Client: How does a nanobody grip a surface where hydrophobic side chains lie among charged ones and backbone groups that need hydrogen-bond partners? My target is a VRR-NUC domain-containing protein from an uncultured Paraglaciecola species.

Target sequence: MLTEAQEQKAVAQYLDYTGLLWCHVPNGGKRNKIIAANLKREGAKAGVPDILIFEPVHKFVGTAIELKIQKGGRLSEPQKEWLQALQDRNWCTRVCNGADYAIQVIKELYGV

Starting nanobody: QVQLQESGGGLVQPGGSLRLSCSASGSNFRHYNFGWYRQALGKQRELVANITFLDKTDYIDSVKGRFTISRDNAKNMVYLQMNSLKPEDTAVYFCNAVNSAYEDSDDAIDYWGQGTQVTVSS

Predicted structure:
Amino acid sequence: MLTEAQEQKAVAQYLDYTGLLWCHVPNGGKRNKIIAANLKREGAKAGVPDILIFEPVHKFVGTAIELKIQKGGRLSEPQKEWLQALQDRNWCTRVCNGADYAIQVIKELYGV
Amino acid sequence: QVQLQESGGGLVQPGGSLRLSCSASGSNFRHYNFGWYRQALGKQRELVANITFLDKTDYIDSVKGRFTISRDNAKNMVYLQMNSLKPEDTAVYFCNAVNSAYEDSDDAIDYWGQGTQVTVSS
Repeated sequence: MLTEAQEQKAVAQYLDYTGLLWCHVPNGGKRNKIIAANLKREGAKAGVPDILIFEPVHKFVGTAIELKIQKGGRLSEPQKEWLQALQDRNWCTRVCNGADYAIQVIKELYGV
Repeated sequence: QVQLQESGGGLVQPGGSLRLSCSASGSNFRHYNFGWYRQALGKQRELVANITFLDKTDYIDSVKGRFTISRDNAKNMVYLQMNSLKPEDTAVYFCNAVNSAYEDSDDAIDYWGQGTQVTVSS
């Protein structure tokens, strides 16, 4: 069973191969209190989806993917709020359990 | 946070047609996957047709070629056009909605309408 970081790396390798304009938003991980506080002051926000794809698709302006490990799990309230706000702004949004599923979703959306 | 209301059911002769409508209120209609389910007396509720937020459709074999699911994002409406109706199509028909972001997620919520009766006389 892959870790969240391993799942993210797998999707990143795939997305780099595709040539789509995308980025990872690193909202998790191990940080000391000083670094976390400074990132928040610099505009880091809890709950932003892990993957943002800046490519229009099927009349949506972009795609946001919240990546979970294959076992899944419930989203935090900030994560749900971000997905709702992005849908309100015409983003395609998906919660994907595992990198394989996320890659399938990206292929289905973009034909890559 | 979606409310669904079906209409268009009724009594029809075999070979006839009906168009069911599902009105969806709430935000983000274009982001939802919709389905029509039916439940005949004494039977389990079964999926009949679905349409995704990407407009992909699927049908059970017994209705292929006779039923057509469609959606109108501008009007927040989902439709089921039912042609060549048979007595075995008699059932209560339910509209279903799931936010596409949460498909196959632990946080998925199914929203249901109250149902509309379709009766095909023998």

Consultant: It has to cover the greasy spots without leaving buried polar groups unpaired. Every structure here is computed, and every verdict on binding comes from those predicted interfaces, not from measurement. Numbering is sequential along each chain and follows no antibody scheme.

Client: The first trial is L54I/S100R, in CDR2 and CDR3. How does it fare?

Consultant: The pair is predicted to be harmful. Ile54 still touches target His58 but loses target Leu109. Arg100 trades serine's backbone hydrogen bond to target Arg94 for a bond to neighbouring Thr93, and puts positive charge beside that arginine. Repulsion or lost packing could be responsible.

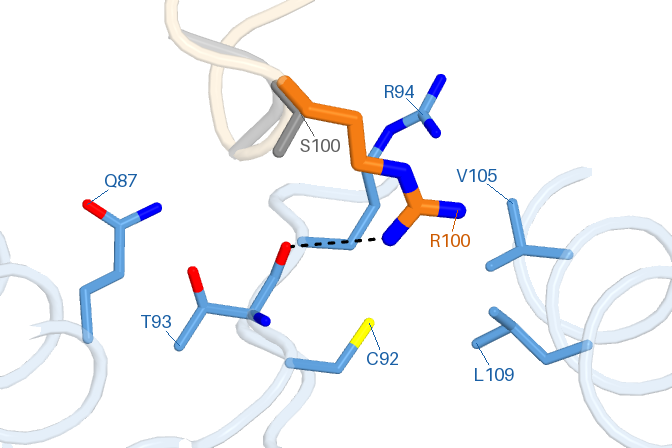
S100R near target Thr93 and Arg94, with the old side chain gray, the new one orange and target residues blue. Here and below, any dashes link polar atoms that lie close in one sampled model; the text follows the consensus of the predictions, so the two can differ.

Client: What about R30Y/A101H, in CDR1 and CDR3?

Consultant: That design is far less likely to bind, by the model. Tyr30 adds packing on target Lys59 and Phe60, and His101 reaches target Leu83. However, binder Tyr102 loses Leu83, and binder Asp104 and Ser105 lose contacts too. Histidine may crowd CDR3, though neither edit is isolated.

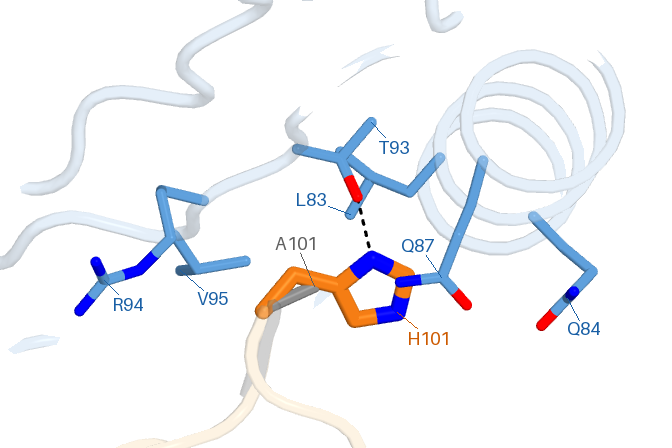
A101H among target Leu83, Thr93, Arg94 and Val95.

Client: And S100L alone?

Consultant: It is predicted to be very harmful. Ser100 bonds through its backbone to target Arg94, whereas the leucine variant cannot be placed reliably. Space may be tight here, but there are no new contacts to confirm it.

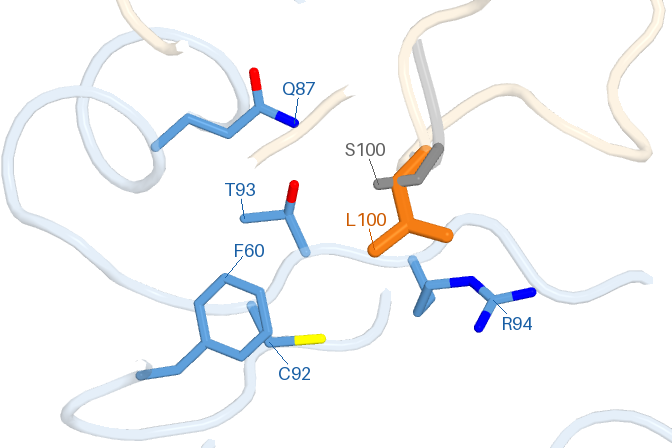
S100L near target Cys92, Thr93 and Arg94.

Client: What does F53W do in CDR2?

Consultant: By the model, it makes binding less likely. Tryptophan keeps phenylalanine's contacts with target Phe60 and Cys92 and adds Leu109. The contacts don't explain the decline; perhaps the larger ring fits awkwardly.

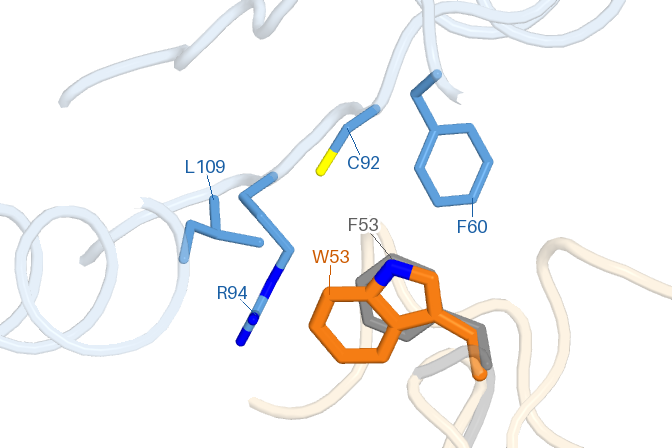
F53W beside target Phe60, Cys92, Arg94 and Leu109.

Client: How about D104N in CDR3?

Consultant: This edit is predicted to be helpful. Asn104 keeps the hydrogen bond to target Tyr101, now rests against that residue, and adds a backbone bond to target Asn97. A neutral amide is probably easier to shield from water than a carboxylate. D104N is carried forward in the best design so far.

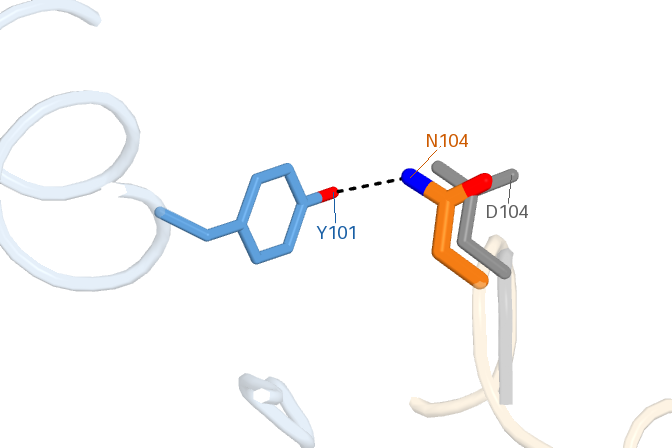
D104N beside target Tyr101.

Client: What happens with T52S in CDR2?

Consultant: It is predicted to be harmless, without benefit. Neither residue holds a lasting contact with the target, so the missing methyl group seems unimportant. Thr52 stays.

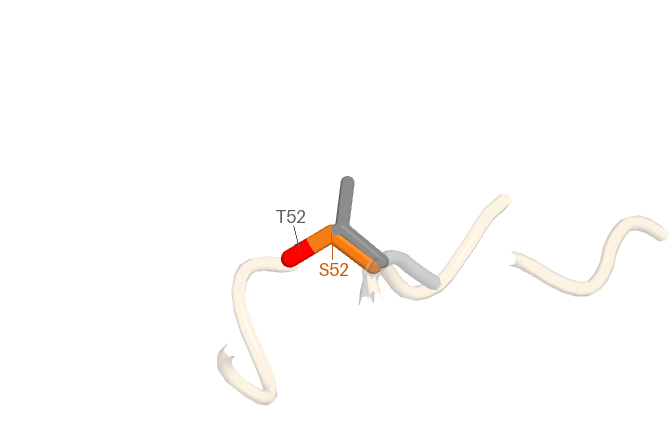
T52S, with no target residue close enough to draw.

Client: And N99H in CDR3?

Consultant: The model makes this variant less likely to bind than the best design so far. Histidine retains the hydrogen bond to target Gln87 and adds packing there. Further along, binder Asp107 gains contact with target Leu75 but loses its salt bridge to target Lys80 and its packing on Arg74 and Lys80. The ring may shift the loop at a net cost.

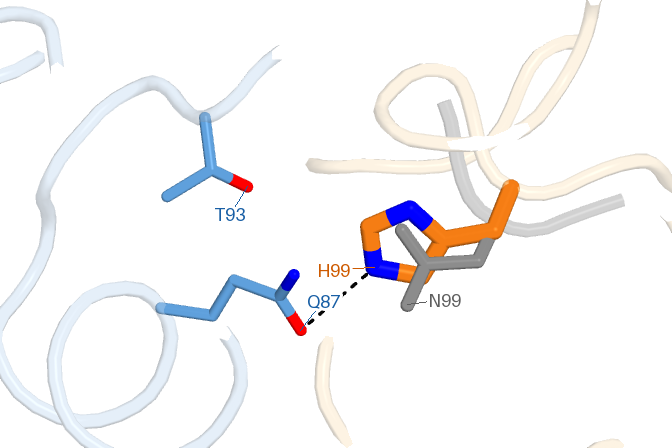
N99H near target Gln87 and Thr93.

Client: What comes of D106S, in the same loop?

Consultant: Predicted binding is essentially unchanged. Asp106 lies against target Gly73 and bonds to its backbone, while Ser106 uses its own backbone to bond to target Arg74. One contact may offset the other. The edit is not kept.

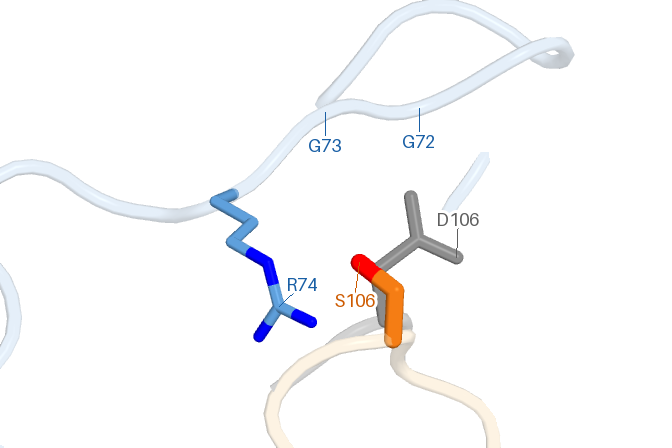
D106S beside target Gly72, Gly73 and Arg74.

Client: How does L54R/E103T, in CDR2 and CDR3, turn out?

Consultant: Together they are predicted to be harmful. Arg54 preserves leucine's packing and adds a bond to the backbone of target Glu108. Thr103 only grazes the target, where glutamate forms a salt bridge with target Arg94. Losing that charge pair is a plausible cause, but the trial cannot separate the edits.

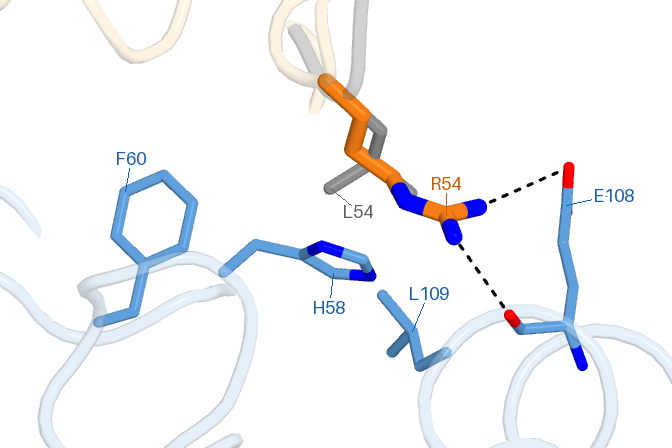
L54R near target His58, Phe60, Glu108 and Leu109.

Client: What about H31M/F53W, in CDR1 and CDR2?

Consultant: Binding becomes far less likely, by the model. Met31 still covers target Phe60 and Gln87, but its side chain cannot donate histidine's hydrogen bond to the Gln87 backbone. Trp53 spreads onto target Arg94 and Leu109, and binder Asp106 loses its bond to target Gly73. F53W alone costs less, on the starting design, so methionine probably adds to the damage.

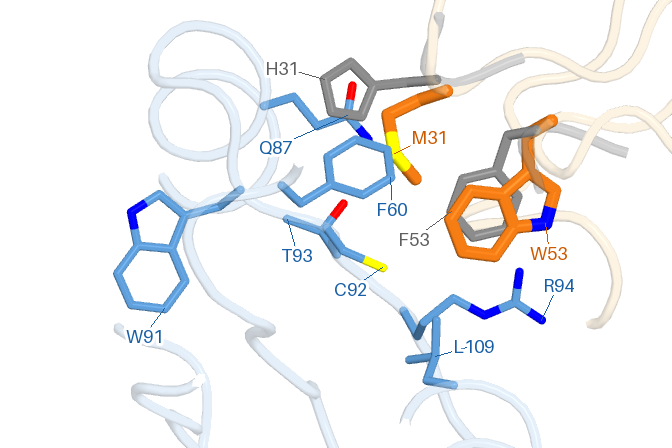
H31M/F53W among target Phe60, Gln87, Cys92, Arg94 and Leu109.

Client: And A108R in CDR3?

Consultant: This variant is more likely to bind, by the model. The contacts don't say why: neither alanine nor arginine steadily touches the target, and binder Glu103 even loses its salt bridge to target Arg94. The best design so far now carries D104N/A108R.

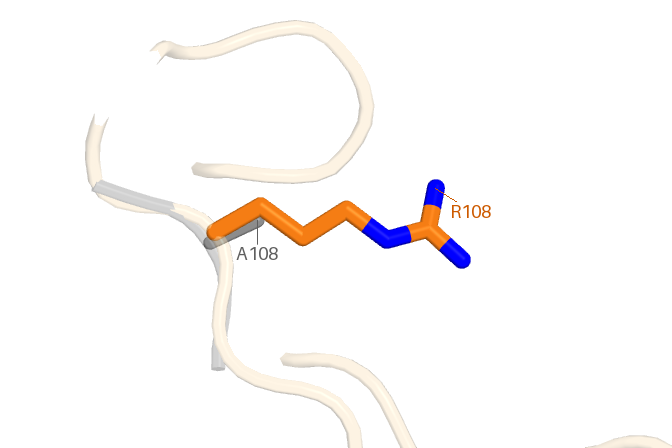
A108R, with no target residue close enough to draw.

Client: What does Y102S do to that design?

Consultant: It is predicted to be harmful. Tyr102, in CDR3, lies on target Leu83 and Val95, and serine makes no lasting contact. Binder Glu103 regains its salt bridge, but binder Asp107 loses those to target Arg74 and Lys80. The ring may both cover a hydrophobic patch and brace the loop.

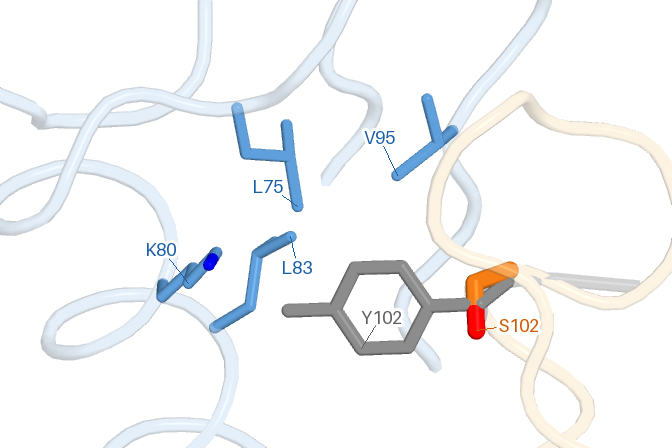
Y102S near target Leu75, Lys80, Leu83 and Val95.

Client: How about Y32F in CDR1?

Consultant: Removing that hydroxyl is predicted to be harmless, with no gain, probably because neither ring consistently meets the target. Tyr32 remains.

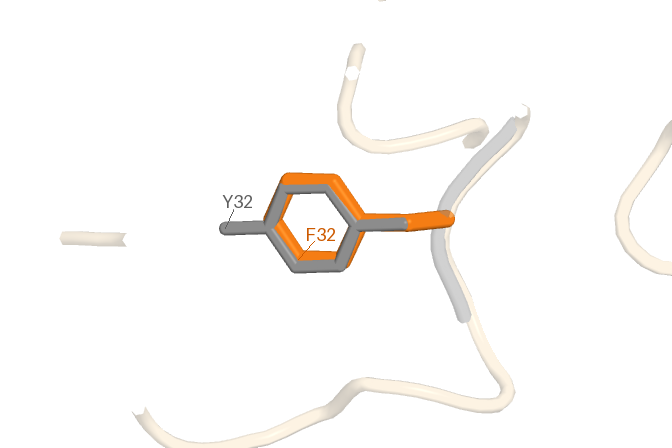
Y32F, with no target residue close enough to draw.

Client: And Y102Q?

Consultant: By the model, it is less likely to bind. Glutamine merely brushes target Leu75 and Leu83 in place of tyrosine's packing. Binder Asp107 again loses target Lys80, although binder Glu103 recovers its salt bridge. As with serine, a polar side chain seems a poor substitute for a broad ring.

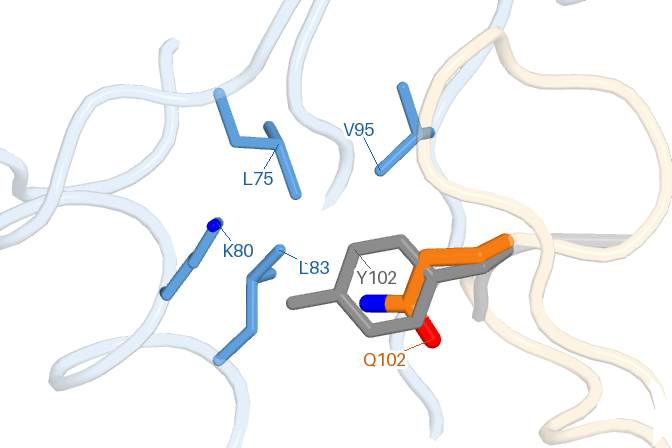
Y102Q near target Leu75, Lys80, Leu83 and Val95.

Client: What happens with R30L/F53Y, in CDR1 and CDR2?

Consultant: The combination is predicted to be helpful, and both edits join the best design so far. Leu30 gives up arginine's contacts with target Asn90 and settles against target Lys59 and Phe60. Tyr53 keeps target Phe60 and Cys92, adds packing and a hydrogen bond with target Arg94, and bonds through its backbone to target His58. Binder Glu103 regains its salt bridge too. A ring with a polar tip seems suited to this mixed surface, though either edit could supply the gain.

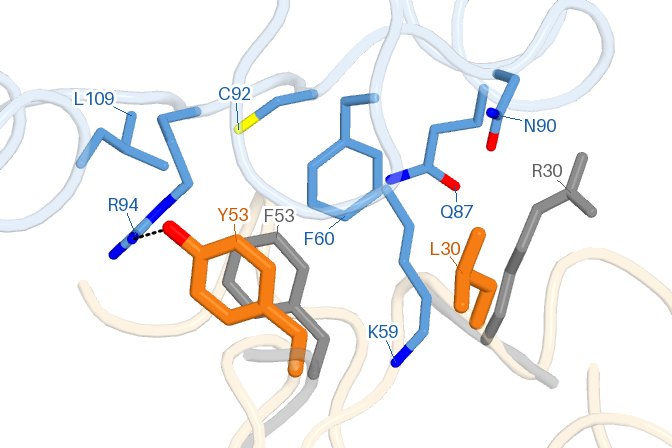
R30L/F53Y among target Lys59, Phe60, Asn90, Cys92 and Arg94.

Client: What about Y53F/A101I, in CDR2 and CDR3?

Consultant: That pair is predicted to be harmful. Phe53 keeps the packing but loses the hydrogen bonds to target His58 and Arg94. Ile101 reaches target Leu83 and Gln87, while binder Tyr102 slips from Leu83 to target Leu75, as it does in the variant with His101. Lost bonds, crowding or both may be responsible.

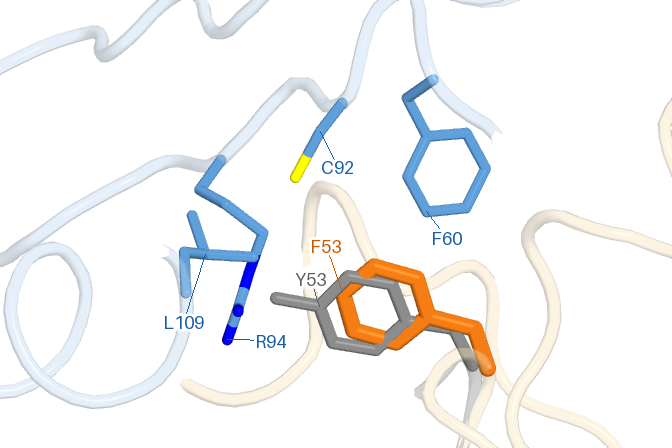
Y53F beside target Phe60, Cys92, Arg94 and Leu109.

Client: Which design is best overall?

Consultant: The one carrying R30L/F53Y/D104N/A108R. By the model, it is far more likely to bind than the starting nanobody, and its interface is predicted with confidence.

Final sequence: QVQLQESGGGLVQPGGSLRLSCSASGSNFLHYNFGWYRQALGKQRELVANITYLDKTDYIDSVKGRFTISRDNAKNMVYLQMNSLKPEDTAVYFCNAVNSAYENSDDRIDYWGQGTQVTVSS

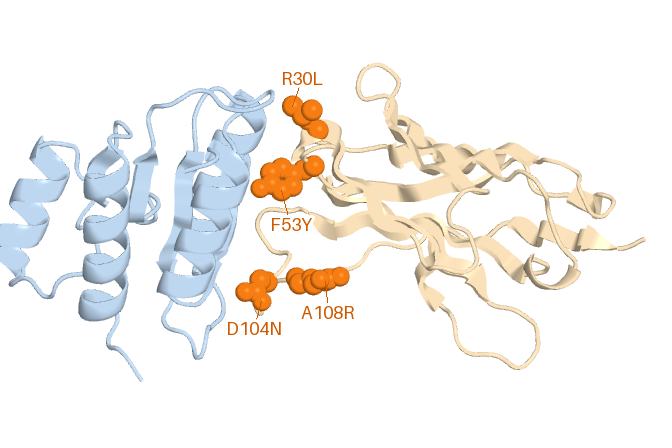
The final complex, with the target pale blue, the binder pale orange and side chains that differ from the start as orange spheres.

Client: So what does this target want from a binder?

Consultant: The predictions favor hydrophobic cover edged with polar partners. Around target Phe60, that means binder Leu30, His31 and Tyr53, with both rings also making hydrogen bonds, and Leu54 nearby on target His58 and Leu109. A second patch, target Leu83 and Val95, favors the aromatic Tyr102.

Along the target strand from Thr93 to Val95, the predictions favor the binder's small Ser100 and Ala101, which bond through their backbones. Binder Asn99 suits target Gln87, and neutral Asn104 suits target Tyr101. Opposite charges complete the interface: binder Asp107 meets target Arg74 and Lys80, Glu103 meets target Arg94, Asp55 meets target Lys59, and Lys56 meets target Glu108. Binder Arg108 is favored for reasons the contacts leave open.

On the binder, the predictions argue against tryptophan at 53, histidine at 99, bulk at 100 and possibly 101, and replacing the ring at 102 with serine or glutamine. Extra local contacts are no guarantee of better predicted binding, especially when the rest of CDR3 gives up its own.